Interviewer: The target is a DUF4369 domain-containing protein from Prevotella micans: MKLLPLLALVLLIASCSSRPTFRIEGAVLPGIREGQTIYLVPEQNANRSNVDSTIVKNGRFHFEGDTERVSIIRLPIMNRLDAQELLVVTEPGVINATIGKTSSVGGTPQNRIMAQWQDAIIKRNLVASHFMNERRKGFPGRDSIRLKTILDSTQQASTELTKQIISKNRGTTIANFLNRLTGL

The starting design is a 68-residue minibinder: MSFSLSKKGLKKLSKKFARQGKKAIEAPDTDTLDWIIYSDEAEIAGLKLQMLGHSDEELEEIYEKYKD

Computed backbone of the complex, before any changes:
């Protein structure tokens, strides 16, 4: 007896509802080998049940899931120098990632913002590293004031960018992450 | 504009960076998830130190100072 055909139809309609999911479509640059293990690691509270892994196949790698958070795409520690680690937001949609000596992320709104922010931090870190190296040598080019000005302006620019992202994107995963990271 | 931590807060952050980094380096290869977790915690702490104005070279000095 089919006494509940309408209820069964309603359950089928509800079960056809999908949760918003992310898909990371990854590519590797030269220097990353076939079969290389790649991890997707939550920025907070990483553990054995929430770390995901995949392998490089045909120059590509993939992740998918339904939990939105900031995560890091990274290689095993013995391969760490082969790739720049990449911050991603696992927001719903198709996320494009490239892993190599220079890594990049995009394809979704928050990841385009994350890409902008990561590029600014990488630039800042290179400027700071150069300044520290010249300082340790005693500023042989006699350019300590010029290099300090460049360092200070670069640090100010990255701080202003971070403040703008947090302010303009309140309530988003990326803004919450940057607020936790910086207190801005 | 820079943000700041108290001297106690900066020391705590520096210790987390160094000690989690050391645990990641020392983790056994047979349990790769432990090194991944410790590396992740060290990377985030290091990023916070960089936002406070520390260079990569200063992070290396912080590591050596607080790793034990």
């Amino acid at each position: 007896m089919k006494l509940l055909p309408l209820l069964a139809l309603v359950l089928l309609i509800a079960s056809c509802s999908s949760r918003p999911t992310f898909r990371i479509e990854g590519a590797v640059l030269p220097g990353i080998r076939e079969g290389q293990t790649i991890y997707l690691v939550p920025e907070q509270n990483a553990n054995r049940s929430n770390v995901d892994s995949t392998i490089v196949k045909n120059g590509r790698f993939h992740f998918e899931g339904d939990t939105e958070r900031v995560s890091i795409i990274r290689l095993p520690i013995m391969n760490r120098l082969d790739a720049q680690e990449l911050l991603v937001v696992t927001e719903p949609g198709v996320i494009n990632a490239t892993i190599g000596k220079t890594s990049s992320v995009g394809g979704t709104p928050q990841n385009r913002i994350m890409a902008q922010w990561q590029d600014a931090i990488i630039k800042r870190n290179l400027v700071a590293s150069h300044f520290m190296n010249e300082r340790r040598k005693g500023f042989p080019g006699r350019d300590s004031i010029r290099l300090k000005t460049i360092l200070d302006s670069t640090q100010q620019a990255s701080t202003e960018l971070t403040k703008q992202i947090i302010s303009k994107n309140r309530g988003t995963t990326i803004a919450n992450f940057l607020n936790r990271l910086t207190g801005l | 504009m820079s943000f700041s931590l108290s001297k106690k807060g900066l020391k705590k952050l520096s210790k987390k960076f160094a000690r989690q980094g050391k645990k990641a380096i020392e983790a056994p290869d047979t349990d790769t998830l432990d090194w991944i977790i410790y590396s992740d915690e060290a990377e985030i702490a290091g990023l916070k130190l960089q936002m406070l104005g520390h260079s990569d070279e200063e992070l290396e000095e912080i590591y050596e100072k607080y790793k034990d």

How does it sit?

Designer: Its second helix does most of the work, running from target R48 and Y39 past I72 to W117 and L181. Its third helix meets target M132 and R136. These structures and all effects on binding are computed estimates, not measurements.

Interviewer: The first trial pairs I25Y with K48T. Binder I25 grazes target I77, and K48 rests against target L181. Does the pair weaken or strengthen the association?

Designer: It greatly weakens predicted binding. No reliable pose emerges, and neither mutation can be singled out.

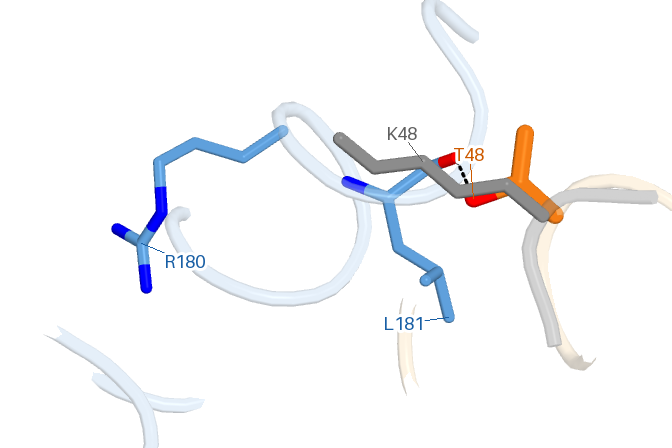
K48T beside target R180 and L181, with the old side chain gray, the new one orange and target residues blue. The close-ups each come from a single predicted structure, whose polar contacts are dashed; some don't hold up in repeat predictions, and the text doesn't count them.

Interviewer: Binder H54 skims target R124, while E57 hydrogen-bonds to target S129 and touches R136. Would H54Y with E57L bind less well than the start?

Designer: No, about as well in the prediction, so the start stays. Y54 finds no steady partner, and L57 lies against target M132 and R136, perhaps offsetting the lost hydrogen bond.

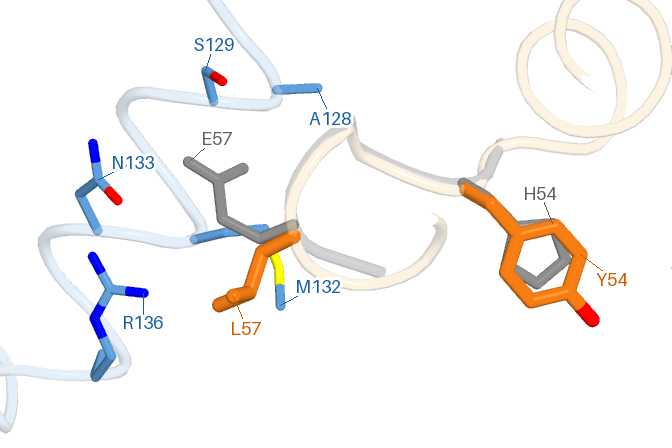
E57L and H54Y with target S129, M132 and R136.

Interviewer: Binder D40 touches target V41. Binder E43 forms a salt bridge with target R80 but sits near target E85. Does D40L with E43Q hurt or help?

Designer: It hurts predicted binding, leaving no dependable pose to explain why.

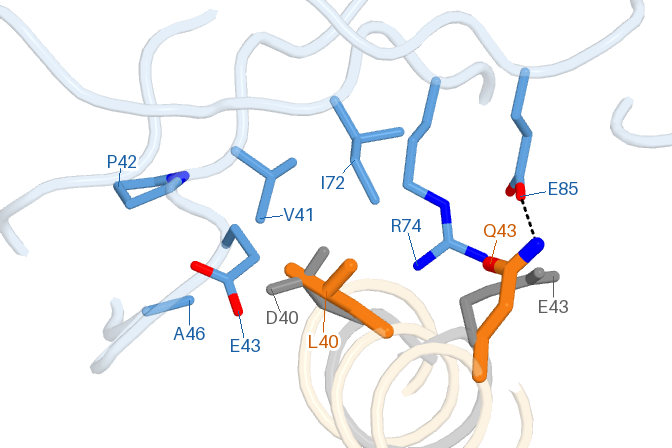
D40L and E43Q near target V41, R74 and E85.

Interviewer: Does D40L alone weaken or strengthen it?

Designer: It weakens modelled binding sharply, again with no settled pose. Leucine may suit this site poorly, and the milder loss with E43Q hints that removing that charge helps.

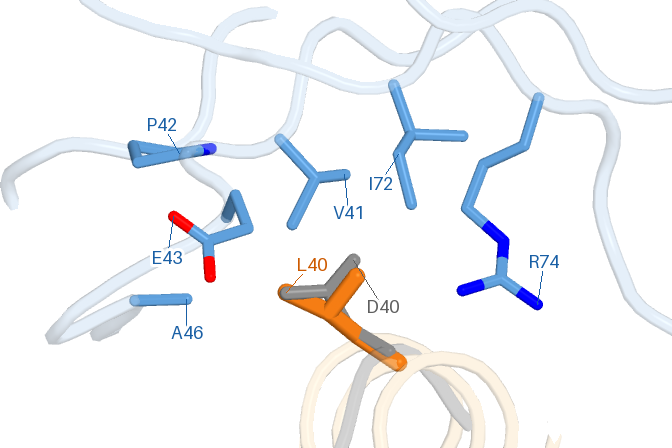
D40L among target V41, I72 and R74.

Interviewer: Binder loop residue D29 has no steady contact, and L33 leans on target R48 and V51. Would D29A with L33Q bind less well?

Designer: Yes, less well, by prediction. The pose is uncertain, so lost hydrophobic contact at binder position 33 is only a guess.

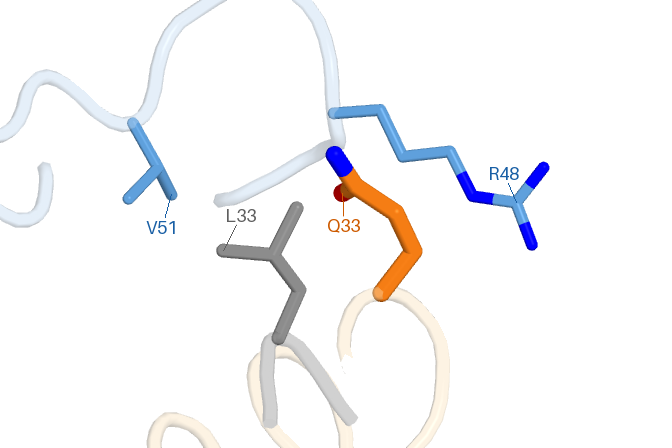
L33Q beside target R48 and V51.

Interviewer: Binder S39 just reaches target R74 and I77. Say whether S39Y with D29V hurts or helps.

Designer: It is predicted to hurt badly, with no trustworthy placement. Tyrosine may crowd the interface, though both trials that remove D29 fare poorly.

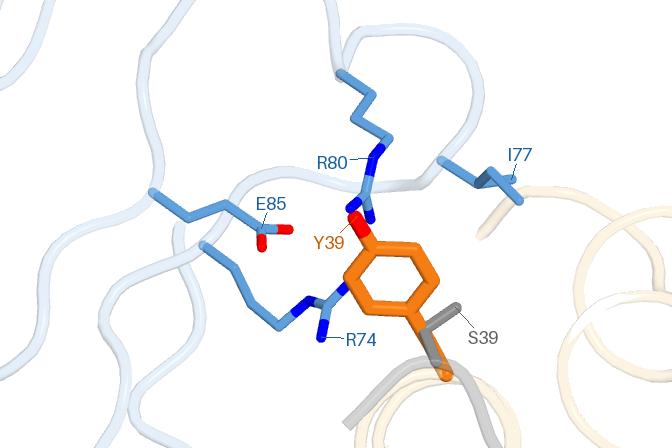
S39Y laid onto the starting pose, near target R74, I77 and R80.

Interviewer: Back to binder E43, between target R80 and E85. Does E43F weaken or strengthen the association?

Designer: It greatly strengthens predicted binding and becomes the best design so far. The ring nestles against target I72, E85 and L87, while binder W35 and S39 gain contact with target R74. Replacing charge repulsion with hydrophobic packing probably outweighs the lost salt bridge.

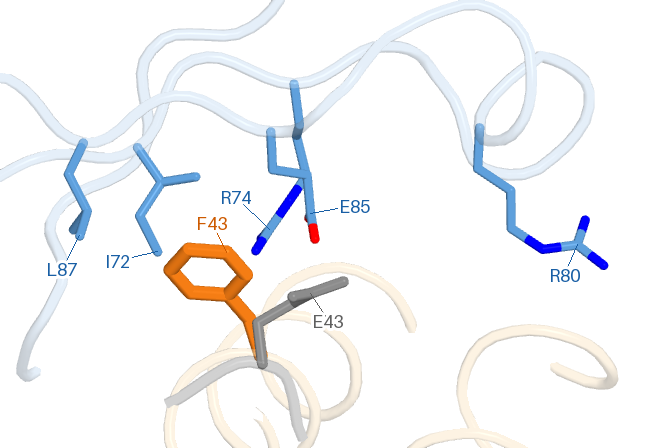
E43F among target I72, R80, E85 and L87.

Interviewer: Binder loop residue G53 brushes target R124, A128 and Q155. Would adding G53W make it bind less well?

Designer: Yes, far less well in the model. Tryptophan lies against target R124 and Q155, but binder I25 loses target R80 and W35 loses target R74. The loop may need glycine's flexibility or small size.

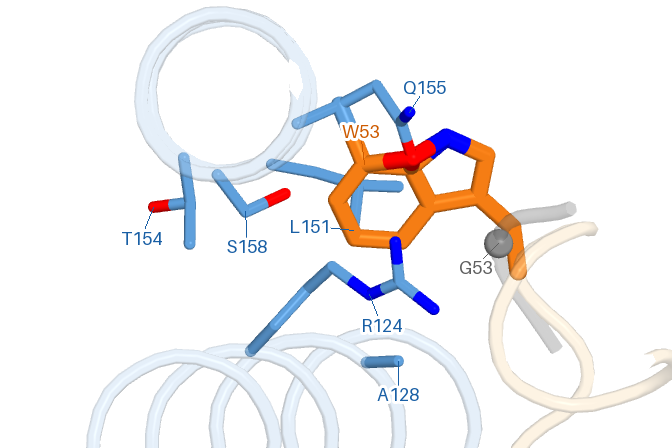
G53W near target R124, A128 and Q155.

Interviewer: Binder L47 touches target L181, and L52 grazes target R124. Does L47I with L52Y hurt or help?

Designer: It hurts predicted binding considerably. I47 keeps target L181, Y52 has no steady partner, and binder M51 loses target W117. Either mutation might unsettle this end of the helix.

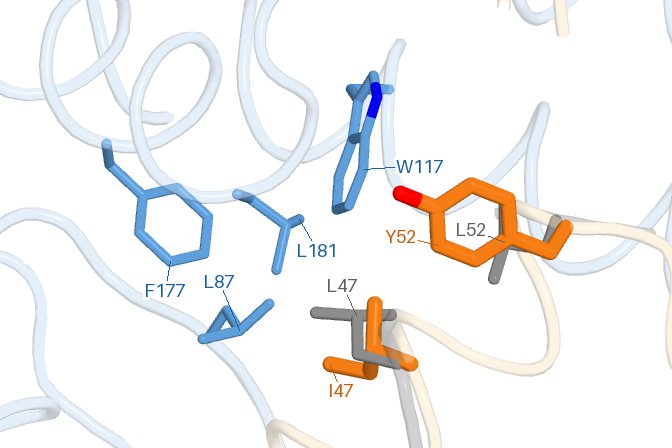
L47I and L52Y with target W117, F177 and L181.

Interviewer: Binder Q50 makes a backbone hydrogen bond with target R124. Does Q50Y weaken or strengthen the association?

Designer: It weakens it in the prediction. That bond survives and the ring meets target N125, though binder I25 loses target R80. The local contacts don't explain the decline.

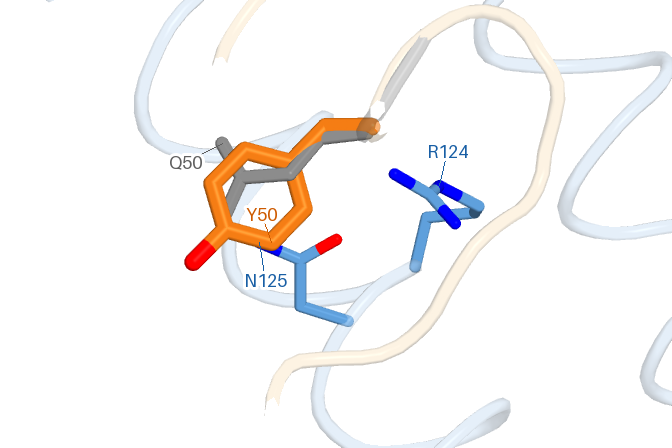
Q50Y beside target R124 and N125.

Interviewer: Binder F43 sits on target I72, E85 and L87, and M51 on target W117, I121 and T182. Would F43R with M51W bind less well?

Designer: Yes, it is expected to bind far less well. R43 forms a salt bridge with target E85 but leaves I72 and L87. W51 reaches target T159, T162 and L184, among others, but leaves W117. The new contacts apparently cannot replace the original hydrophobic fit.

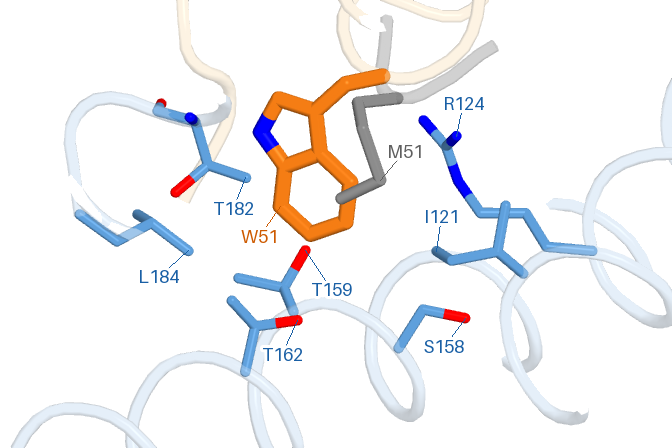
M51W among target I121, T159, T162 and L184.

Interviewer: Binder W35 touches target Y39, R74, P76 and I77, while H54 skims target N125. Say whether W35F with H54F hurts or helps.

Designer: It helps predicted binding, and both mutations join E43F in the best design so far. F35 rests on target P76, I77 and M78, while F54 has no steady contact. The smaller ring may fit that hydrophobic loop better, but neither mutation is tested alone.

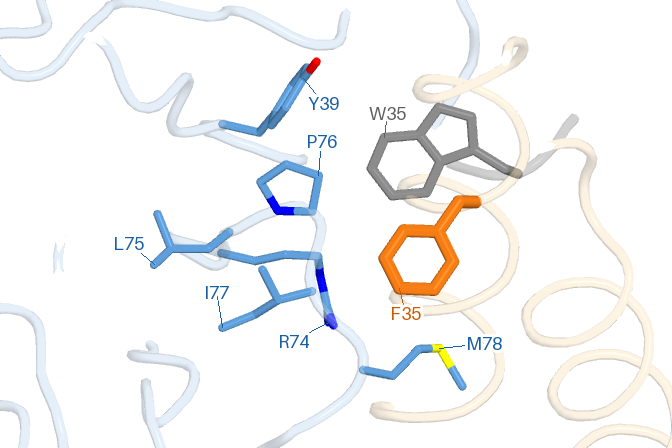
W35F beside target P76, I77 and M78.

Interviewer: Binder I25 now touches target M78, and T32 meets target Y39 and P76. Does I25W with T32F weaken or strengthen the association?

Designer: It weakens modelled binding severely. W25 lies against target R80, F32 hardly reaches target Y39, and binder D34 loses its salt bridge to target R48. The added bulk may displace this end of the binder.

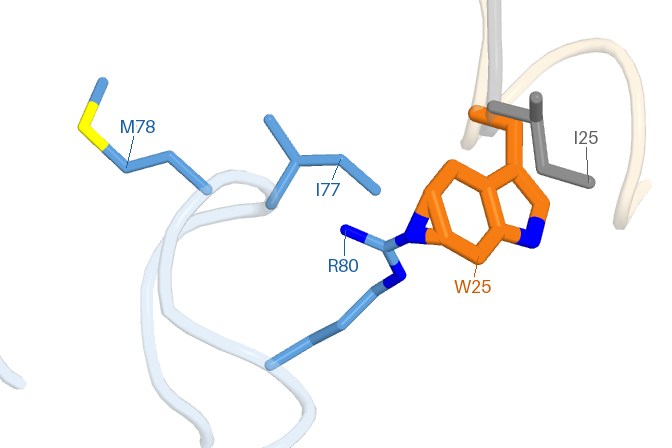
I25W near target I77, M78 and R80.

Interviewer: Binder I36 sits among target Y39, V41, R74 and P76, and Q50 hydrogen-bonds to target R124 and N125. Would I36R with Q50N bind less well?

Designer: Yes, much less well, as computed. R36 hydrogen-bonds to target Y39 but loses V41 and P76, and the shorter N50 misses target N125. A positive charge beside target R74 may add to the cost.

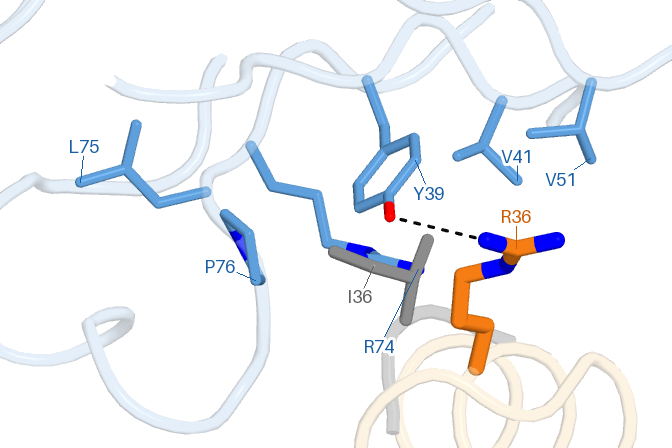
I36R among target Y39, V41, R74 and P76.

Interviewer: Binder F35 covers target P76, I77 and M78, and K48 touches target L181. Does F35L with K48E hurt or help?

Designer: It hurts predicted binding. E48 keeps target L181, but L35 only grazes target I77, and binder D40 loses a salt bridge to target R74. Leucine may be too small to cover the loop, though the charge reversal could also matter.

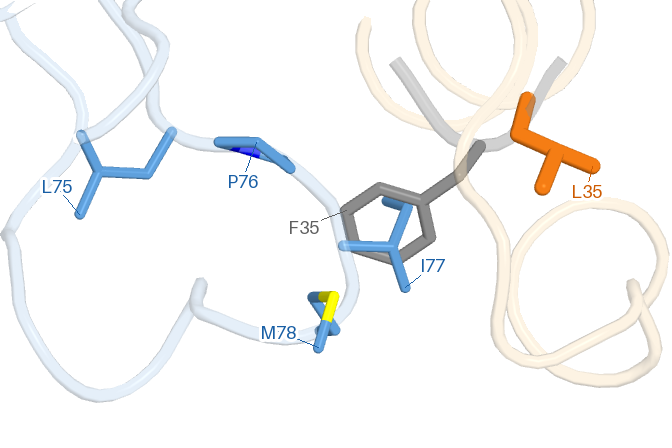
F35L beside target P76, I77 and M78.

Interviewer: Binder I25 meets target M78, and L33 meets target Y39, R48 and V51. Does I25V with L33W weaken or strengthen the association?

Designer: It weakens it greatly in the model. V25 just brushes target I77, and W33 keeps target R48 and V51 but not Y39. The salt bridge from binder D34 also goes, suggesting that these size changes disturb the neighbouring fit.

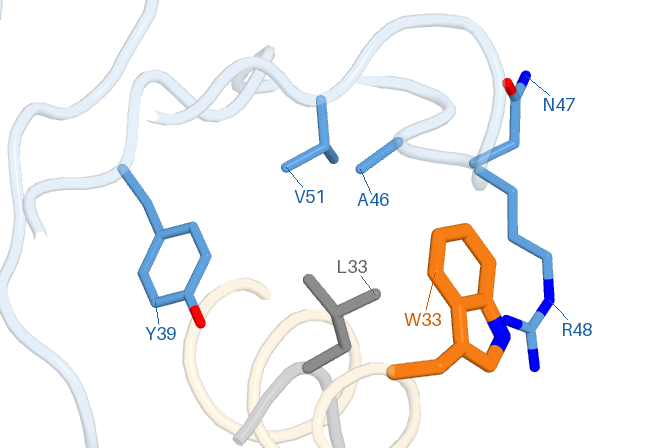
L33W near target Y39, R48 and V51.

Interviewer: F43E restores glutamate where the ring meets target I72, E85 and L87. Would it bind less well than the best design so far?

Designer: Yes, far less well, by prediction. The packing disappears and a negative charge again faces target E85, supporting the idea that this site prefers a hydrophobic ring.

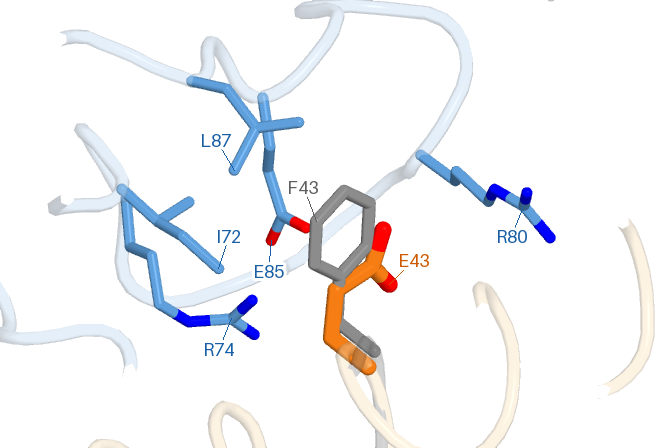
F43E among target I72, E85 and L87.

Interviewer: Binder P28, in the first helix, has no steady contact. D40 touches target V41 and pairs with R74. Say whether P28Y with D40S hurts or helps.

Designer: It helps predicted binding, and both are kept. Y28 lies against target I77 and M78. S40 keeps target V41 without the salt bridge, and binder S39 now hydrogen-bonds to target R74. Fuller coverage of the hydrophobic loop is a plausible reason, but either mutation could contribute.

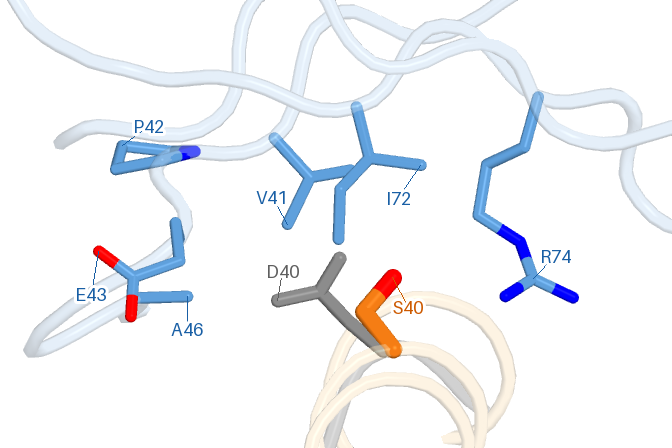
D40S near target V41, I72 and R74.

Interviewer: Which design comes out best overall?

Designer: The one carrying P28Y, W35F, D40S, E43F and H54F. It has a confidently modelled interface and is predicted to bind far better than the start: MSFSLSKKGLKKLSKKFARQGKKAIEAYDTDTLDFIIYSSEAFIAGLKLQMLGFSDEELEEIYEKYKD

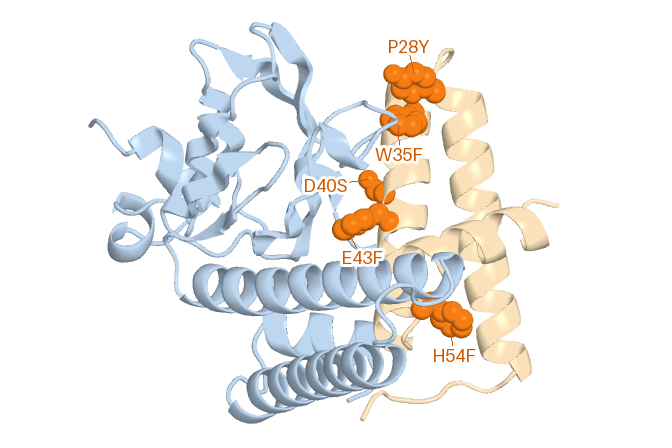
The final complex, with the target pale blue, the binder pale orange and side chains that differ from the start as orange spheres.

Interviewer: What does this target want from a binder?

Designer: Most clearly, the predictions favor phenylalanine at binder position 43, against target I72 and L87, with no negative charge facing target E85. Paired mutations suggest covering the target's P76 to M78 loop with single aromatic rings, binder Y28 and F35.

The favored design also keeps medium-sized hydrophobic side chains: L33 and I36 by target V51 and Y39, and L47 and M51 by target W117 and L181. Around them, binder D31 and D34 pair with target R48, small polar S39 and S40 meet target R74 and V41, and Q50 reaches target N125.

The predictions disfavor leucine at binder position 40, tyrosine at 50 and tryptophan at 53. Large rings at 25, 32, 33, 39 and 51 also look risky, although each appears only alongside another mutation.